Shaping a nanobody against a RidA family protein

How can one binder suit a surface that mixes greasy side chains, charged groups and exposed backbone? This site on a RidA family protein from Pseudomonadota spreads all three across loops, strands and helices. A nanobody must cover the nonpolar parts while giving any polar group it buries a partner in place of water. All structures and outcomes here are model predictions, and none comes from an experiment.

Target sequence: MPIQIVNTRNVPPTSFPPGIRVSADMGFLFLSGVTARPLDLDADADFDYPDDLNEQTRMMLENIQQVLDEAGITWRDVIKITRFYTERGGNSVVAEFLDGWNPCTTTLGVDELPDAGAKIMYDVIAVAPQG

Starting nanobody: QVQLQESGGGLVQAGGSLRLTCALSERISSIAAVGWFRQPPGKEREFVASLLVGYGYPHYTDSVKGRFTISRDNAENTLYLQMNSLKTEDTAVYYCAAVLVGDWDDYDDEYYWGQGTQVTVSS

Structure prediction before any mutation:
Amino acid sequence: MPIQIVNTRNVPPTSFPPGIRVSADMGFLFLSGVTARPLDLDADADFDYPDDLNEQTRMMLENIQQVLDEAGITWRDVIKITRFYTERGGNSVVAEFLDGWNPCTTTLGVDELPDAGAKIMYDVIAVAPQG
Amino acid sequence: QVQLQESGGGLVQAGGSLRLTCALSERISSIAAVGWFRQPPGKEREFVASLLVGYGYPHYTDSVKGRFTISRDNAENTLYLQMNSLKTEDTAVYYCAAVLVGDWDDYDDEYYWGQGTQVTVSS
Repeated sequence: MPIQIVNTRNVPPTSFPPGIRVSADMGFLFLSGVTARPLDLDADADFDYPDDLNEQTRMMLENIQQVLDEAGITWRDVIKITRFYTERGGNSVVAEFLDGWNPCTTTLGVDELPDAGAKIMYDVIAVAPQG
Repeated sequence: QVQLQESGGGLVQAGGSLRLTCALSERISSIAAVGWFRQPPGKEREFVASLLVGYGYPHYTDSVKGRFTISRDNAENTLYLQMNSLKTEDTAVYYCAAVLVGDWDDYDDEYYWGQGTQVTVSS
């Protein structure tokens, strides 16, 4: 069994499962925090983040998609996301990528992110059988 | 903006079966879960069954496990509740619901409700 939803008894559903259990023998993929900053940009290069949160969200999700593709997995293998925002929004863009897949999620509003201009960052954990 | 419409309620004897149907107006990519709730006479609305959309994973309240089955027809955008071995305590108005992801997290979830369909189980 690759993953199993853990729900609480006798309570209504929420948008995200309360828990996800995985087998101890599955591999894991942990991503570093991902923003809209292109993955192939030199660490010391300047990057001008778009002002629009939806645009930053799309760029961030595309960056995450590149990592999932490299690992040979999909969004259906993502089990936990921690979302950091400096302003509210972006969920409609997320829904386009995840299409009803809602892993366990924690969301935090923060004053600022490490790169000037960044408005959103995801921290992602997935299951990744050995490849 | 999701509209939900229930049908299939009615009067049935204990031990009988009914199938409730819920038509959803459109597929929306932000729908996280769909489900059935019920309101027994003189009581608050209570959870019955749900389906997490992306996972296809059903969940049931304890009193209906093994008797009720939730299912979905993706092509017709329709949710079902098959109710077998009905008991008089299953008498209630049954509501279907859709849960949409809020902007921050599940604390902002938006619930959209149907109008309800009456199920009456006689002894």

Numbering is sequential along each chain and follows no antibody scheme. At the start, the binder's framework meets the target loop from R9 to P13. Of its three binding loops, CDR1 touches target S15, CDR2 lies over target I5 and I20, and CDR3 reaches target S15, R83 and R88. Each variant makes swaps in the current lead, the best binder so far, and is compared with it.

What does L52G/W104Y/Y111L do? It underperforms the start in silico. In the current lead, L52 of CDR2 rests on target I5. In CDR3, W104 lies against target Y85, R88, T107 and G109, and Y111 hydrogen-bonds to the backbone of target P13. Smaller side chains may weaken these contacts, but the variant has no reliable pose to confirm this.

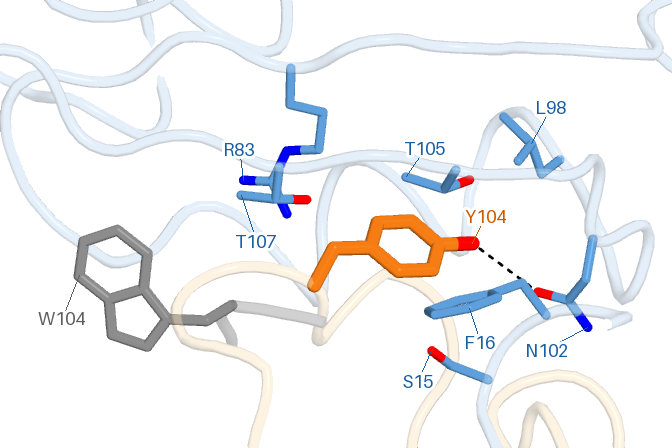
W104Y is shown with the old side chain gray, the new one orange, and target residues including F16, R83 and T107 blue. These views use one predicted model apiece and draw its polar contacts as dashes; the text follows the consensus of the predictions, so the two can differ.

How does I31L/Y55G/G102A fare? This variant also underperforms in silico, and its placement is uncertain. Glycine removes the CDR2 ring that sits among target I5, P17, I20, W101 and N102. Alanine may restrict CDR3 where the G102 backbone bonds to target N91, while I31 in CDR1 has no steady contact to lose.

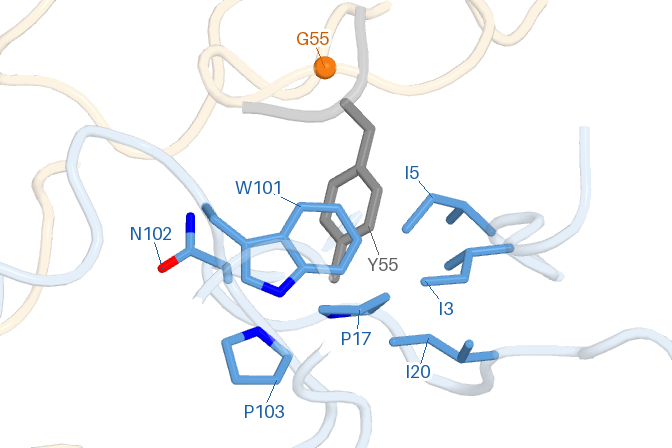
Y55G is shown among target I5, P17, I20, W101 and N102.

What comes of S29T/A33F/D108M? In silico, it underperforms the start. In CDR1, S29 only grazes the target, but A33 sits against target P13, where phenylalanine may be too bulky. Methionine cannot keep the salt bridge from CDR3's D108 to target R88. With no dependable pose, either cause is plausible.

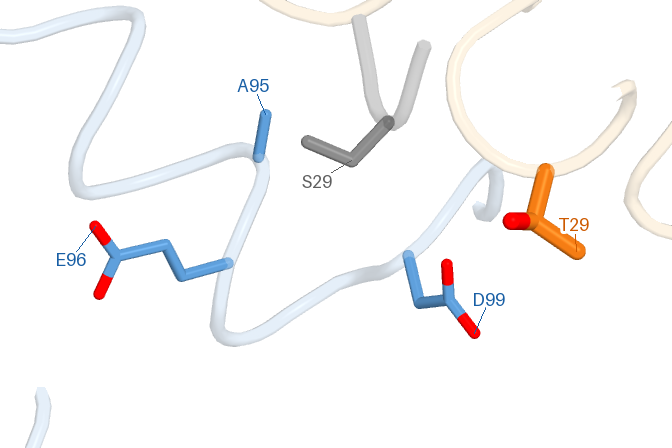
S29T is laid onto the earlier pose beside target A95, E96 and D99.

And V34M/Y55F/D109Y? The result underperforms in silico and cannot be placed with confidence. V34 in CDR1 has no steady contact. Phenylalanine drops the Y55 hydroxyl that bonds to the backbone of target N102, and tyrosine replaces a CDR3 aspartate that hydrogen-bonds to target S15. Their effects cannot be separated.

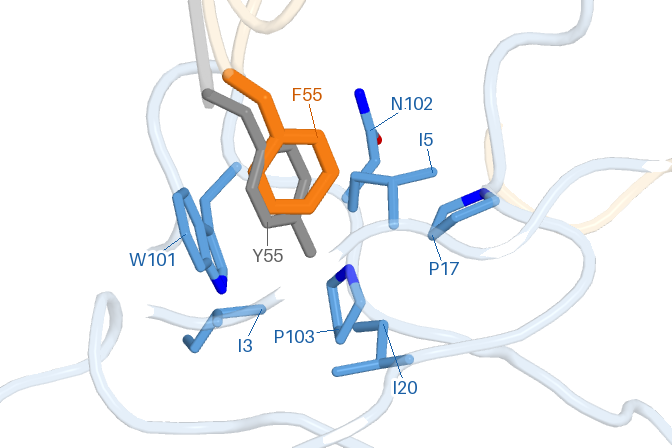
Y55F appears with target I5, I20, W101 and N102.

Where does S29F/Y55M/Y111L land? It underperforms the current lead in silico. A large ring replaces binder S29 near target A95, D99 and G100, flexible methionine replaces the ring at 55, and leucine cannot repeat the Y111 bond to target P13. Shape may be the problem, though the new contacts are unresolved.

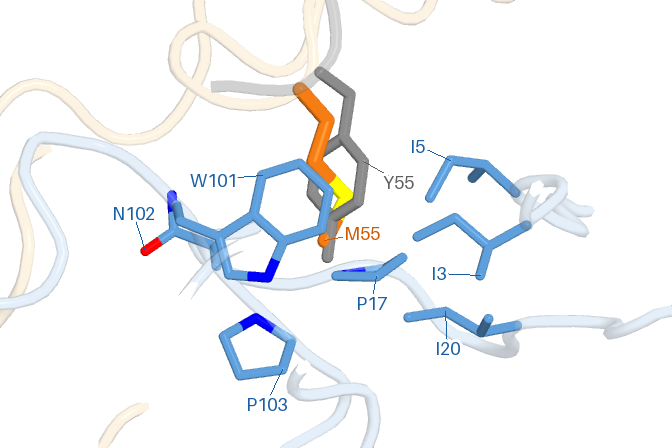
Y55M is drawn beside target I5, P17, I20 and W101.

What about V101A/D109Y? The pair underperforms in silico, so the start remains the current lead. Both CDR3 residues originally meet target S15, V101 by packing and D109 by hydrogen bonding. Changing them together may disturb the fit to that loop, but no trustworthy pose emerges.

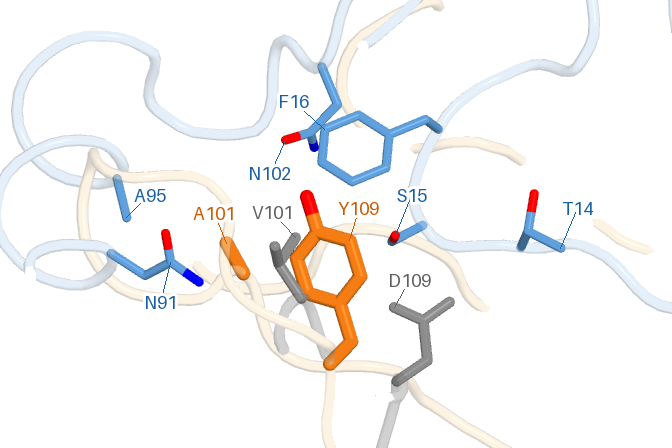
V101A/D109Y is laid onto the earlier pose near target T14, S15, F16 and N91.

How does Y55F/W104Q compare? It outperforms the start in silico, and both swaps carry forward. F55 loses the hydrogen bond to target N102 but keeps the ring's packing and adds target I3, suggesting that a plain ring suits this largely nonpolar patch. Q104 still touches target R88, while its backbone bonds to target N91 instead of R83 and T107. Binder L52 gains target P17 and binder V99 gains target T14, as binder A33 leaves target P13. Neither swap can take sole credit.

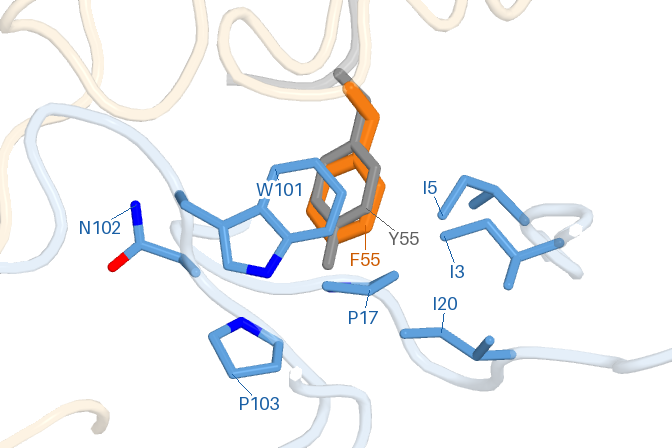
Y55F is shown with target I3, I5, P17, I20 and W101.

What follows from R27H/V101T/D105L? It underperforms the new lead by a wide margin in silico, with no reliable pose. R27 in CDR1 has no steady contact, and V101 now only brushes the target. Leucine removes the salt bridge from CDR3's D105 to target R83, which may be costly if nothing replaces it.

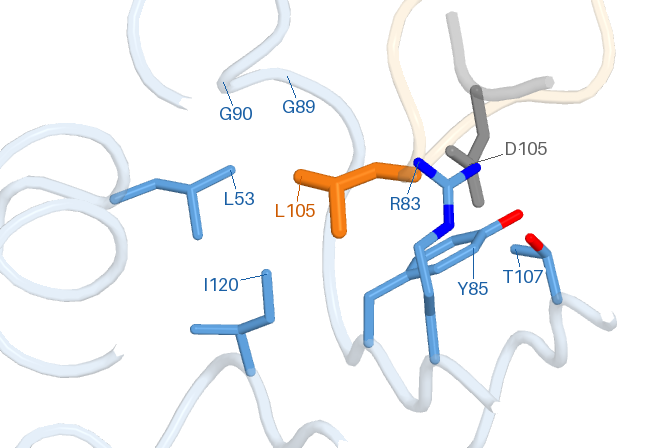
D105L appears near target R83, Y85 and T107.

What happens with F55Y/Q104W/D109Y? In silico it greatly underperforms. This is the starting binder plus D109Y, so it undoes the accepted pair and removes the aspartate that bonds to target S15. Both changes may contribute, but the new contacts are uncertain.

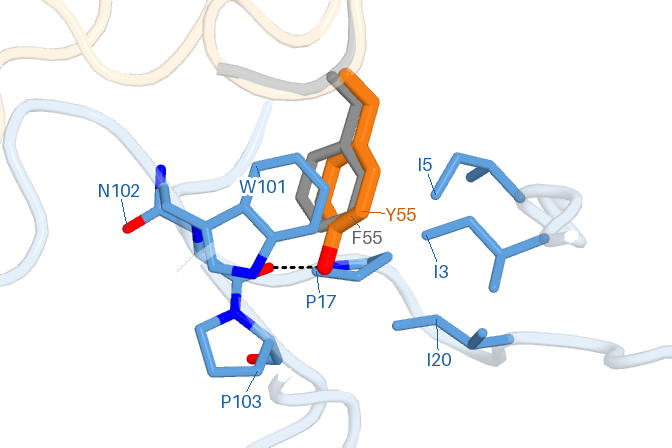
F55Y is drawn among target I3, I5, I20 and N102.

How does V101T/D105L do? It too underperforms heavily in silico, so the earlier loss does not require R27H. The salt bridge to target R83 is again forfeited and binder position 101 becomes more polar. No settled pose distinguishes the two effects.

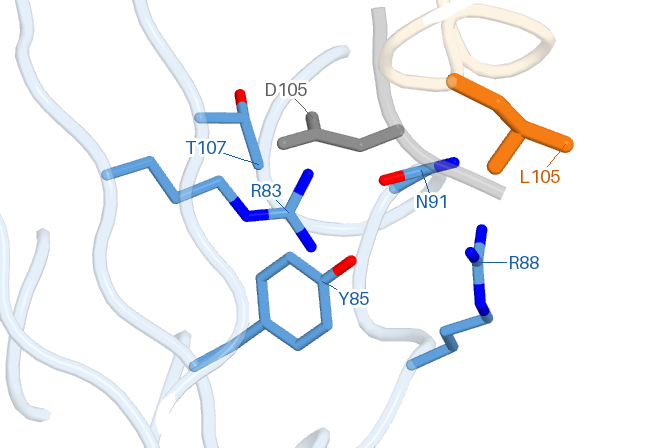
D105L is shown beside target R83, R88 and N91.

And V101T/D109P? This pair sharply underperforms in silico and has no credible placement. Proline cannot supply the aspartate's hydrogen bonds to target S15, and it constrains the CDR3 backbone. Since V101T is present again, the loss cannot be pinned on proline.

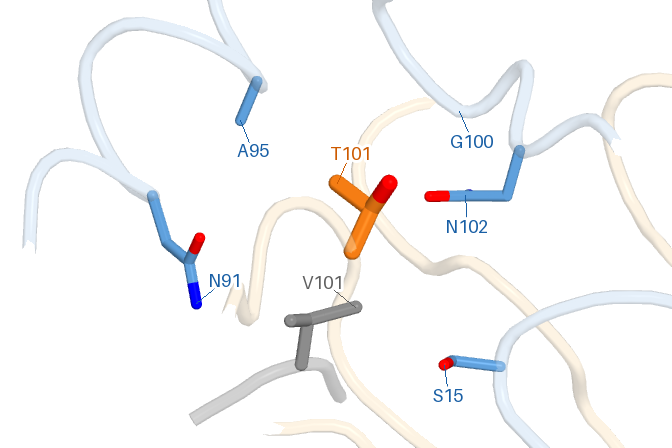
V101T is laid onto the earlier pose near target S15, N91, A95 and N102.

What does F55Y/Q104W/D109T give? The variant strongly underperforms in silico. Threonine is much smaller than tyrosine and could in principle bond to target S15, yet it does not make up for reverting binder positions 55 and 104. Its actual contacts remain unresolved.

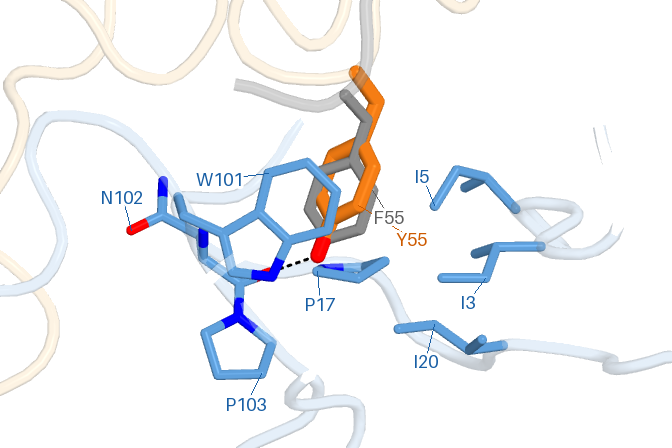
F55Y appears with target I5, P17, W101 and N102.

Where does V34A/V101T stand? It underperforms by a large margin in silico, without a dependable pose. Binder V34 has no steady contact and V101 only skims target S15, N91 and N102, so contacts do not explain the drop. Every variant of this lead containing V101T fares badly, which suggests that threonine suits this arrangement of CDR3 poorly.

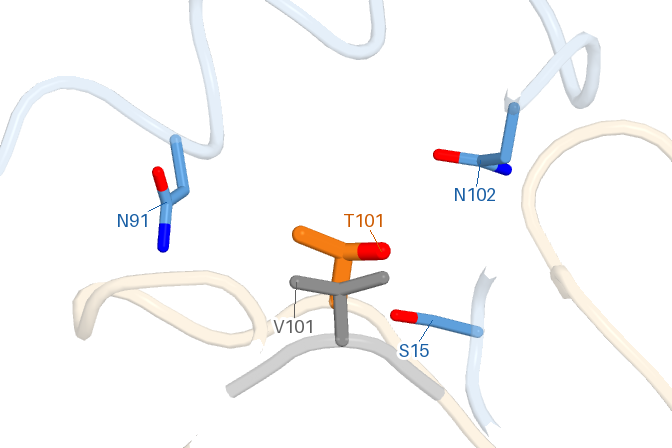
V101T is drawn with target S15, N91 and N102.

What is the effect of P58T/D105L/D109P? It outperforms in silico and becomes the current lead. The pose shifts, and L105 trades the salt bridge for a backbone bond to target R83 and packing against target R83, V94, L98, P103 and T105. Covering that nonpolar surface plausibly repays the lost charge pair. P109 only grazes target S15, and position 58 in CDR2 has no steady contact before or after.

Elsewhere, binder V101 gains target A95, and the G54 backbone switches from target G100 to N102. Binder A32 and F37 lose their packing on target S15 and P12, respectively. D105L and D109P each appear earlier in losing variants with V101T, so their value seems to depend on the accompanying swaps.

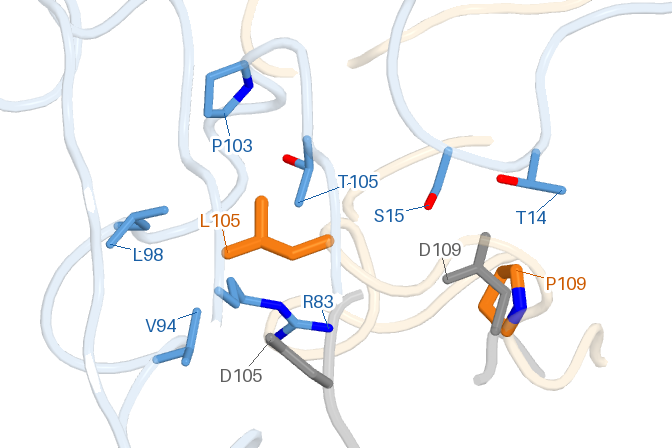
D105L/D109P is shown near target S15, R83, V94 and L98, with the old binder laid onto the new pose.

How does A32Y/G54M/D103H turn out? In silico, it severely underperforms the new lead. In that lead, the backbones of binder A32 and G54 bond to target N102, G54 also bonds to target R76, and CDR3's D103 bonds to target N91. Larger side chains may prevent such a close approach, though the variant cannot be placed reliably.

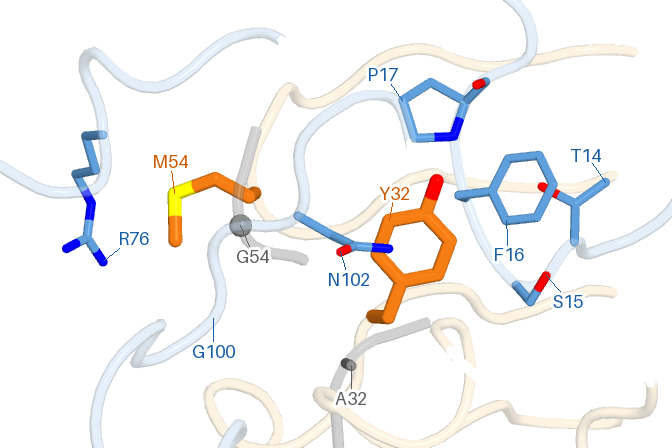
A32Y/G54M appears beside target S15, R76, G100 and N102.

What about F55Y/V101G/Q104W? It underperforms by far in silico, and the pose shifts. Y55 regains its bond to the backbone of target N102, but G101 gives up valine's packing on target A95, D99 and G100. Q104 in the current lead hydrogen-bonds to target S15 and the backbones of target D99 and W101, whereas W104 simply rests on target F16. Binder G54 also loses its bond to target N102. These losses probably outweigh the restored hydroxyl.

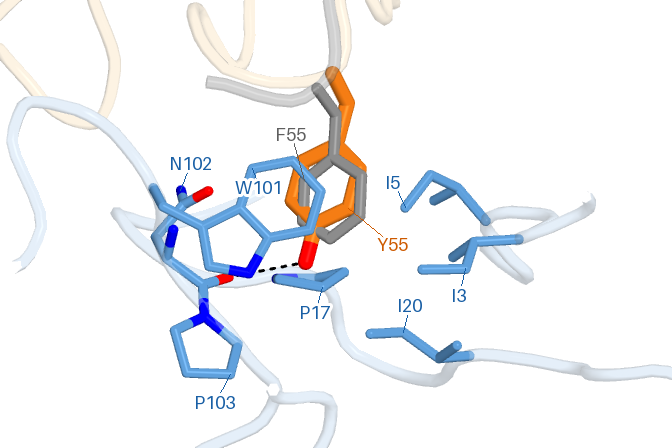
F55Y is shown against target I5, P17, I20, W101 and N102.

What comes of Y57L/G102S/Y107D? The trio greatly underperforms in silico, leaving no clear pose. Leucine replaces a CDR2 ring resting on target I5. In CDR3, serine adds bulk near target V94 and A95, and aspartate puts a charge near the nonpolar target F16. Any of these could be responsible.

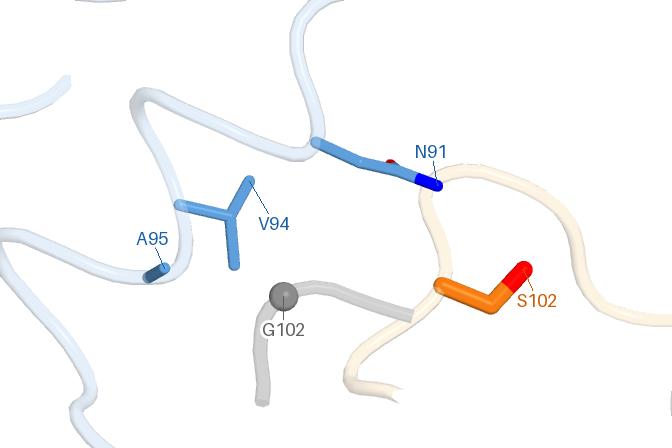
G102S is laid onto the earlier pose beside target N91, V94 and A95.

How does R27H/V34A/V101T fare? It outperforms the current lead in silico, and all three swaps are kept. Neither CDR1 position makes steady contact before or after, and T101 keeps target A95 and D99 while losing G100. Binder A32 now packs against target G100, and L105 reaches target Y122. The swapped residues' own contacts do not explain the gain. All three swaps appear in earlier losses, so the shifted pose may accommodate them differently.

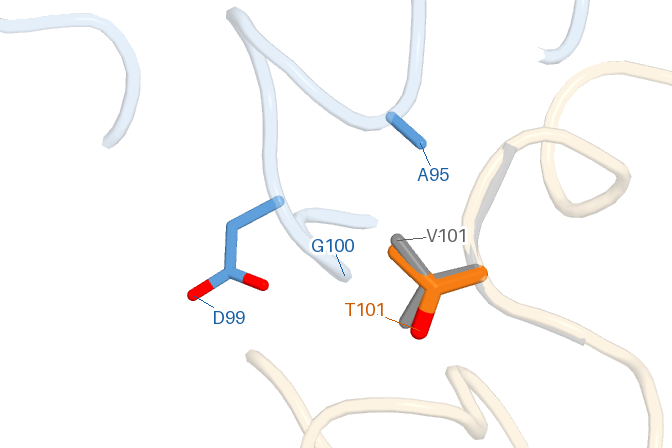
V101T is drawn beside target A95, D99 and G100.

This last variant is the best overall. It carries R27H/V34A/Y55F/P58T/V101T/W104Q/D105L/D109P and far outperforms the start in silico, with moderate confidence in its predicted interface.

Final nanobody: QVQLQESGGGLVQAGGSLRLTCALSEHISSIAAAGWFRQPPGKEREFVASLLVGFGYTHYTDSVKGRFTISRDNAENTLYLQMNSLKTEDTAVYYCAAVLTGDQLDYDPEYYWGQGTQVTVSS

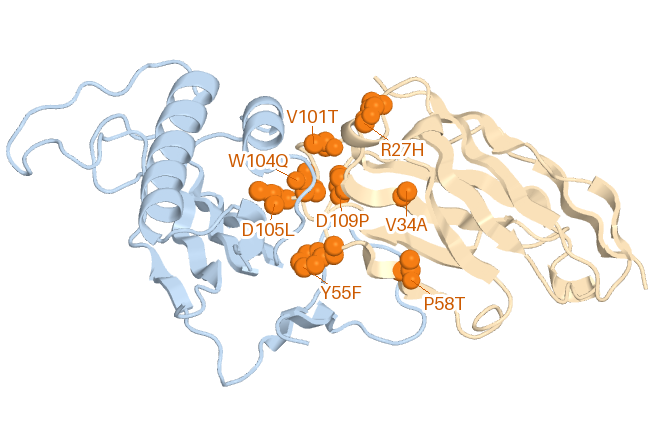
The whole final complex shows the target in pale blue and the binder in pale orange, with side chains that differ from the start as orange spheres.

For this target, the predictions favor nonpolar side chains on two patches. Binder F55 covers target I5, P17, I20 and W101, helped by L52 and Y57, while binder L105 lies against target V94, L98, P103 and Y122. The framework contributes too, with F37 and F47 on target P13 and polar T61 and D62 at target N10.

Around these patches, the predictions favor glutamine at binder 104 to bond with exposed target backbone, and aspartate at 103 for target N91. Acidic side chains meet the target's arginines: binder D62 pairs with R9, D106 with R83 and R88, and D108 with R88. Small residues at binder 32 and 54 appear to let the backbone reach target N102, and valine or threonine at 101 fits against target A95 in the final pose.

The predictions disfavor variants that remove the ring at binder 55, add bulk at 32 and 54, restore tyrosine at 55 with tryptophan at 104, or place tyrosine at 109. Because every swap comes with others, these are preferences among combinations, and a swap from a losing variant can deserve another try once the pose has moved.